User: The target is a nuclear transport factor 2 family protein from Eubacteriales.

Target sequence: MEKKIEEIIREFFQAYERGDLVGMYACLTTDFQRRVPLNYFRINDRYKQEIGLLKSVGTISISSDYKTACADVEVTVNNKDTIMGLALEKDFGEWRILPESVFN

Starting minibinder: SIKIVPISSDLSEEELKNLARFAKRNMNNALRKMSREEKVDKLAKILKKMAPGEKGKIIIDEKKVTIIRGDKVITVDFD

Modelled complex:
Amino acid sequence: MEKKIEEIIREFFQAYERGDLVGMYACLTTDFQRRVPLNYFRINDRYKQEIGLLKSVGTISISSDYKTACADVEVTVNNKDTIMGLALEKDFGEWRILPESVFN
Amino acid sequence: SIKIVPISSDLSEEELKNLARFAKRNMNNALRKMSREEKVDKLAKILKKMAPGEKGKIIIDEKKVTIIRGDKVITVDFD
């Protein structure tokens, strides 16, 4: 279960690194995808902010009902490291990232 | 500003500590160019999605998070 969470996090940041907006969008919650069409996600400046390059995935904490999780994620911007907290939910058997924990 | 987020009372002590740690990571992330007030508002929305419920609560301001579940009170100061 933690391995699947780490995988979706790495997929998201790998898509970010290559500029793959479709790939990033697919890692976000299904609720977000229902509310925000892909075309809007691709053009809106809100989703173009700098979020950092993935350095490591740290502690993953999964809720006792296995429906939500959070993860410590170390990222680098301009050679400066910081740890961000990502929130995830399990949508239809698949872990997805809450966009509120990534974007302003 | 102060936000009060109702949460589930069924959370374990470990889960409560994990939520507090998450809150601290969110508030201290310097890469998010948001005011601390904006961070508090967004954090409240995230926590409601992560631990929905009515009988426990999380109190968030710009300086700390306090989680209250029955007799248990956990407080974590931000930087």

Structures and binding effects alike are computed here, not measured. What does the binder variant R25W+L31Y+R32D do?

Model: On the target, binder Arg25 pairs with Asp72 and touches Ile83, Leu31 meets Val77 and Thr82, and Arg32 hydrogen-bonds to Asn104 and the Glu100 and Phe103 backbone. Predicted binding is greatly reduced, with no reliable placement. Aspartate may suit backbone carbonyls poorly, though any of these mutations could be responsible.

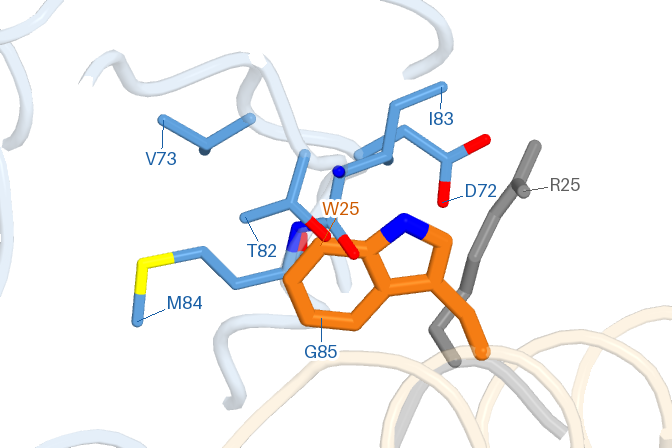
R25W overlaid on the earlier pose near target Asp72 and Ile83, with the old side chain gray, the new orange and target residues blue. Only one of the repeated predictions is pictured each time, with dashes for its possible hydrogen bonds; the discussion ignores those that don't recur across predictions.

User: What about L31W+R32H+K42N?

Model: Besides the same two loop residues, this changes Lys42 in helix 2, which touches target Glu100 and bonds to the Phe103 and Asn104 backbone. The variant ranks far lower and does not dock convincingly. Shorter side chains at 32 and 42 may fail to reach the target's C-terminus.

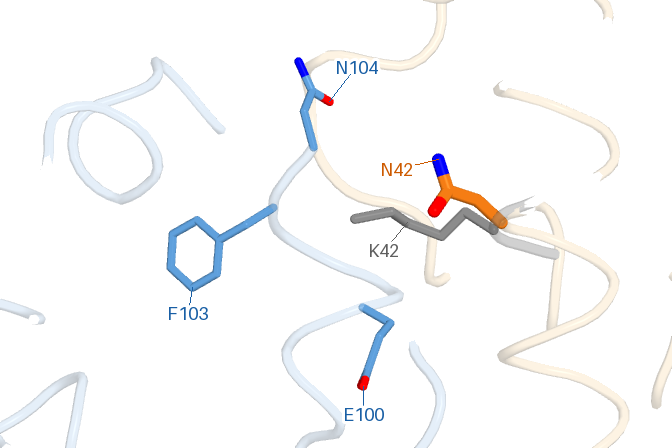
K42N overlaid on the earlier pose, beside target Glu100, Phe103 and Asn104.

User: And R21P+K49F?

Model: Arg21 bonds to target Ser61 and Asp72, while Lys49 touches target Leu98 and pairs with Glu100, near the like-charged Arg35. The combination is computed to be strongly unfavorable, leaving the pose uncertain. Proline probably distorts helix 1, and neither replacement can form a salt bridge.

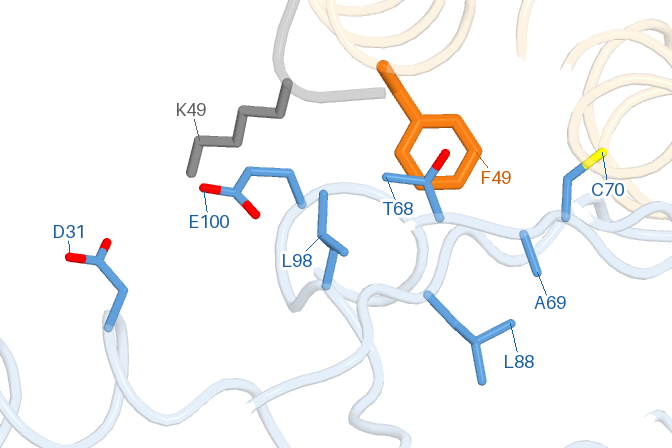
K49F overlaid on the earlier pose, near target Leu98 and Glu100.

User: How does N29R+K49D fare?

Model: Loop residue Asn29 only grazes target Thr82 and Met84, whereas Lys49 has its salt bridge to target Glu100. Predicted binding is sharply reduced, and no dependable complex emerges. Asp49 plausibly repels that glutamate, although Arg29 may also contribute.

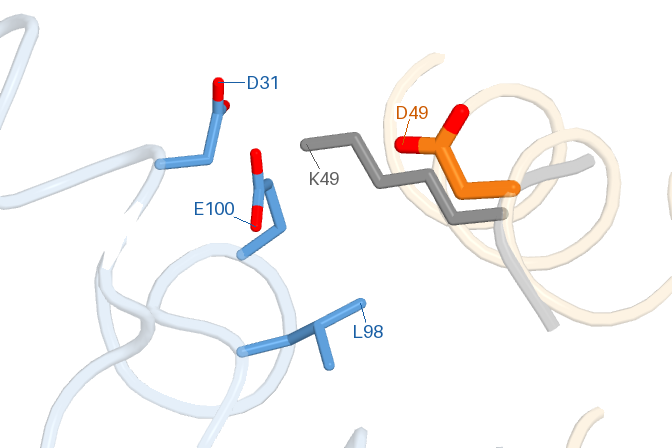
K49D overlaid on the earlier pose, near target Asp31, Leu98 and Glu100.

User: What happens with R25M+M34H?

Model: Arg25 contacts target Asp72 and Ile83, and Met34 in the loop rests against target Asn104. This variant ranks much lower. Without a trustworthy pose, contacts cannot show which mutation matters.

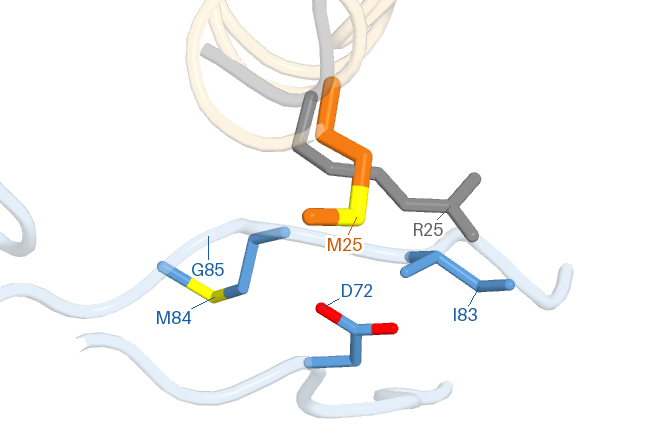
R25M beside target Asp72, Ile83, Met84 and Gly85.

User: And R32F+I46V?

Model: Arg32 bonds to the target's C-terminal stretch, where Ile46 of helix 2 touches Glu100 and Ser101. The pair is predicted to diminish binding. Phe32 leans on target Val102 without arginine's hydrogen bonds, and Val46 reaches only Glu100. Binder Asn26 and Lys42 also lose bonds to target Gly85 and Asn104, and gains elsewhere apparently do not compensate.

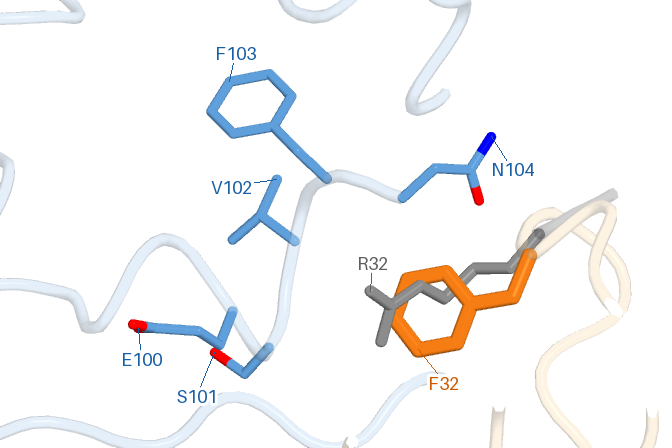
R32F beside target residues Glu100 through Asn104.

User: What does R25V+I46H do?

Model: It replaces the arginine paired with target Asp72 and the isoleucine against target Glu100 and Ser101. The result is computed to be highly unfavorable, with no settled binding mode. A polar ring may fit poorly at 46, but its effect is not isolated.

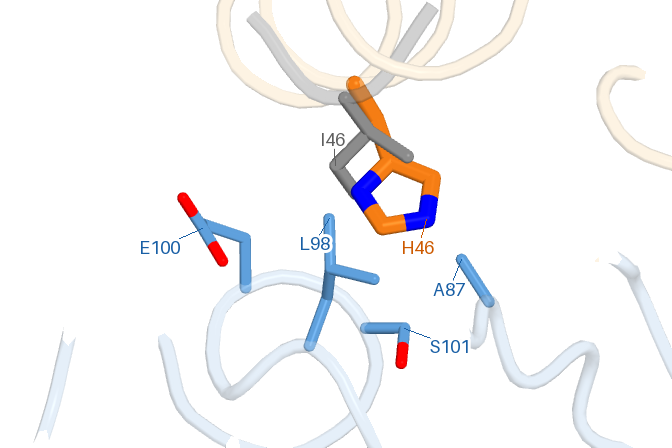
I46H near target Ala87, Leu98, Glu100 and Ser101.

User: What about R25A+I46L?

Model: The same contacts are at stake, target Asp72 and Ile83 for Arg25, and Glu100 and Ser101 for Ile46. Predicted binding is improved, making this the best design so far. Ala25 only brushes target Ile83 and Gly85. Leu46 keeps isoleucine's partners and adds target Leu98, which binder Lys49 releases. Leucine's shape may fit better, and the salt bridge from 25 appears dispensable.

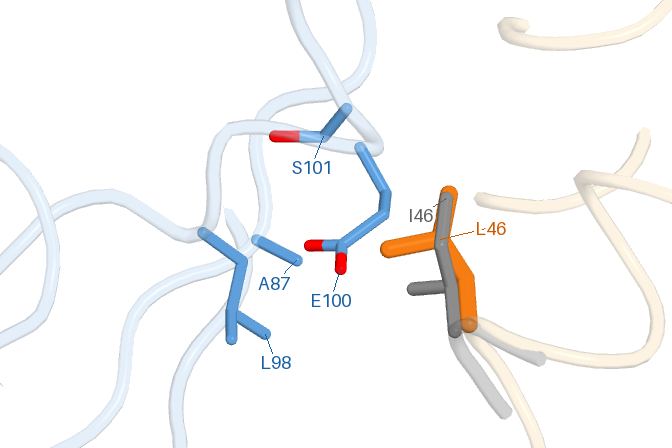
I46L near target Ala87, Leu98, Glu100 and Ser101.

User: With those carried forward, what does F22S+L31Y do?

Model: Phe22 in helix 1 lies across target strand residues Cys70, Gly85, Leu86 and Ala87, and Leu31 meets target Val77 and Thr82. The variant ranks far below the best design so far and lacks a credible pose. Serine likely leaves a hydrophobic patch uncovered, and tyrosine may crowd the loop's site.

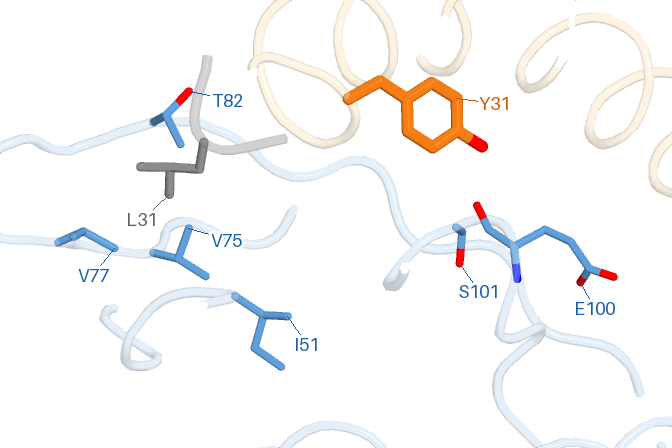
L31Y overlaid on the earlier pose, near target Ile51, Val77 and Thr82.

User: And K33D+K42P?

Model: Lys33 in the loop skims target Asn104, while Lys42 bonds to the target's terminal backbone. Predicted binding is greatly reduced. Asp33 remains peripheral, Pro42 makes no lasting contact, and binder Asn26 loses its bond to target Gly85. Proline is the likelier cause, since it removes lysine's bonds and may disturb helix 2.

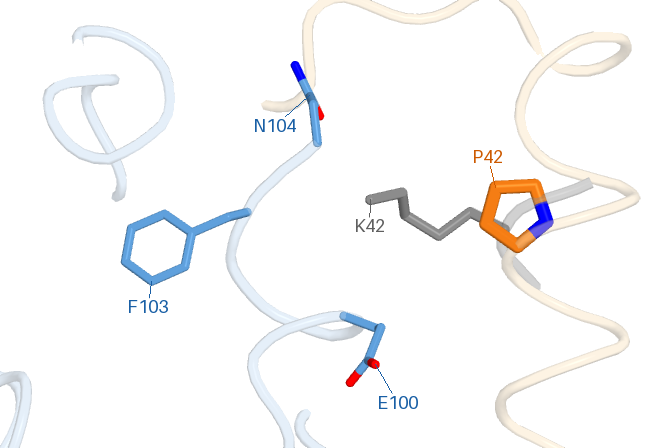
K42P beside target Glu100, Phe103 and Asn104.

User: How does N26H+M50R compare?

Model: Asn26 in helix 1 bonds to the target's Gly85 backbone. Met50 in helix 2 touches target Cys70 and Ala87, and its backbone bonds to Thr68. These mutations are predicted to diminish binding severely. His26 disengages, while Arg50 keeps the backbone bond but turns toward target Ser61 and Ser63, and binder Glu15 loses some contact with target Ser64. The new polar contacts seem a poor trade for hydrophobic packing.

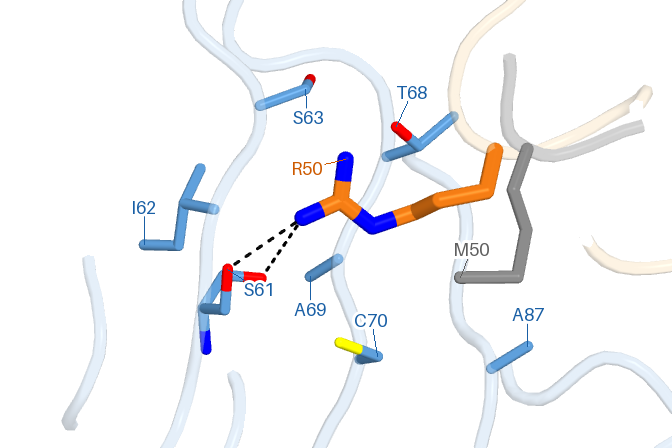
M50R among target Ser61, Ser63, Thr68, Cys70 and Ala87.

User: What about A25L+N28Q+M50L?

Model: Ala25 and Asn28 in helix 1 scarcely reach the target strand around Thr82 and Ile83, and Met50 sits against target Cys70 and Ala87. This variant ranks higher and becomes the best design so far. Leu25 covers target Asp72, Ile83, Met84 and Gly85, Gln28 has no stable partner, and Leu50 retains target Thr68 and Ala87. Fuller packing at 25 is a plausible explanation, though the three changes come together.

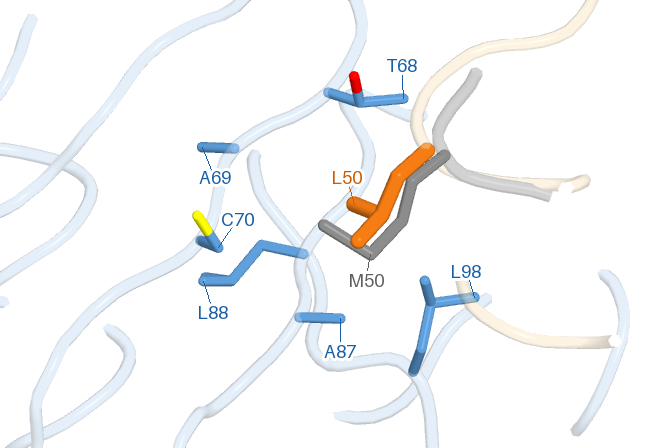
M50L near target Thr68, Cys70 and Ala87.

User: Building on that, what does L25V+R32K do?

Model: Leu25 has those strand contacts, and Arg32 bonds to target Glu100, Phe103 and Asn104. Predicted binding is essentially unchanged, so neither mutation is kept. Val25 holds target Ile83 and Met84, and Lys32 bonds to the target's Val102 backbone. A regained bond from binder Glu15 to target Ser64 may help offset the losses.

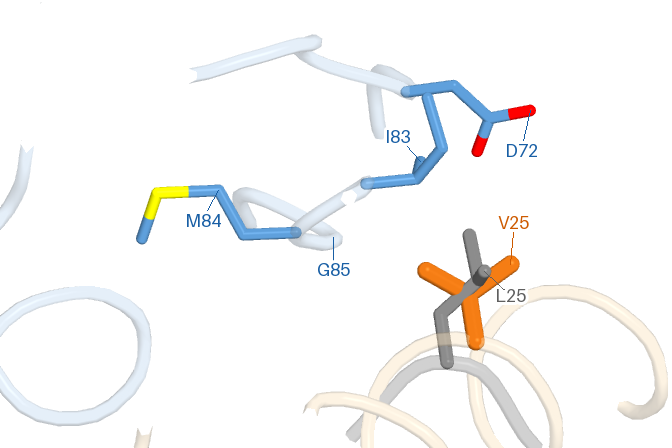
L25V beside target Asp72, Ile83, Met84 and Gly85.

User: And R32K+M34V?

Model: Both original residues contact target Asn104, with Arg32 also holding the nearby backbone. The change is computed to be unfavorable. Lys32 bonds only to the target's Glu100 backbone, Val34 still touches Asn104, and binder Leu25 and Lys42 slip off target Asp72 and Glu100. Lysine probably cannot reproduce arginine's spread of bonds, though valine may share the cost.

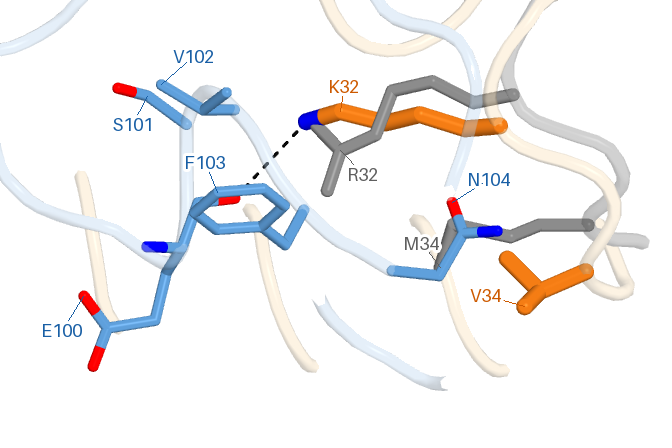
R32K and M34V beside target residues Glu100 through Asn104.

User: What happens with R32K+L46K?

Model: Along with Arg32 and its C-terminal bonds, this replaces Leu46, which lies against target Leu98, Glu100 and Ser101. It ranks far lower, with no reliable placement. Since variants with Lys32 do better elsewhere, suspicion falls on putting a charge at the packed position 46.

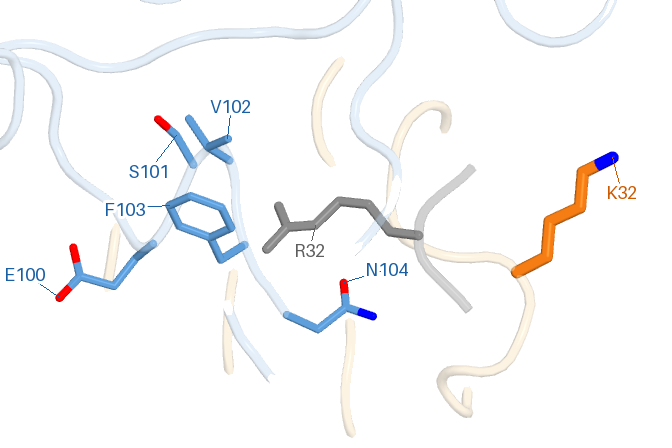
R32K overlaid on the earlier pose, beside target residues Glu100 through Asn104.

User: What about L25I+L31Q?

Model: Leu25 spans target Asp72 and Ile83 through Gly85, and Leu31 touches target Val77 and Thr82. The pair is predicted to boost binding and is kept. Ile25 rests on target Ile83 and Met84, and Gln31 retains leucine's partners. Binder Glu15 gains a bond to target Ser64, as Arg32 does to the target's Ser101 backbone. The binder may sit better overall, but neither mutation can be credited alone.

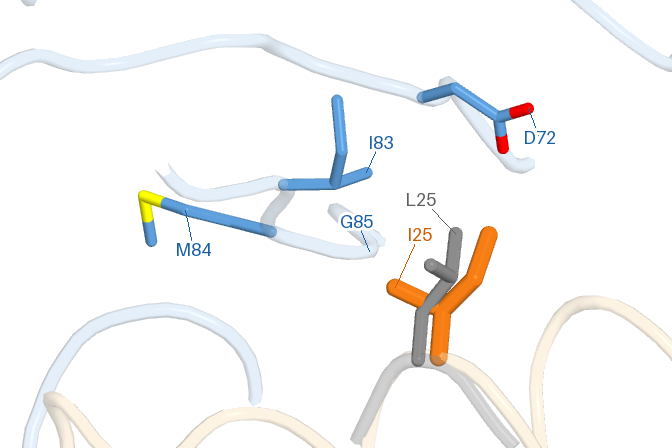
L25I beside target Asp72, Ile83, Met84 and Gly85.

User: Which design ranks highest overall?

Model: That one, carrying R25I+N28Q+L31Q+I46L+M50L, ranks far above the start: SIKIVPISSDLSEEELKNLARFAKINMQNAQRKMSREEKVDKLAKLLKKLAPGEKGKIIIDEKKVTIIRGDKVITVDFD

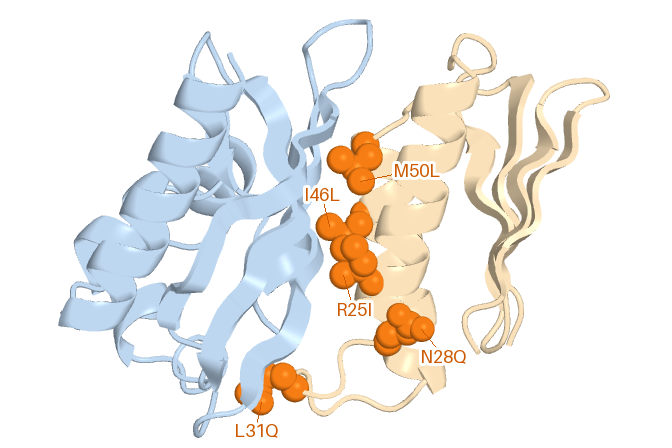
The final complex, with the target pale blue, the binder pale orange and side chains that differ from the start as orange spheres.

User: What does this target want from a binder?

Model: The predictions favor hydrophobic packing flanked by polar anchors. In helix 1, Phe22 covers the target's strands around Cys70 and Ala87, and an aliphatic residue at 25 meets target Ile83 and Met84. Binder Glu15, Asn18 and Arg21 bond to target Ser64, Ser61 and Asp72, respectively.

The target's C-terminal backbone appears to suit long, positive hydrogen-bond donors, Arg32 and Lys42, with Met34 alongside. Glutamine fits at binder position 31, and leucines at 46 and 50 fit against target Leu98 and Ala87.

The predictions disfavor helix prolines, a small polar residue at 22, large aromatics at 31, polar or charged side chains at 46 and 50, and replacing Lys49. Each of these cautions is inferred from combined mutations.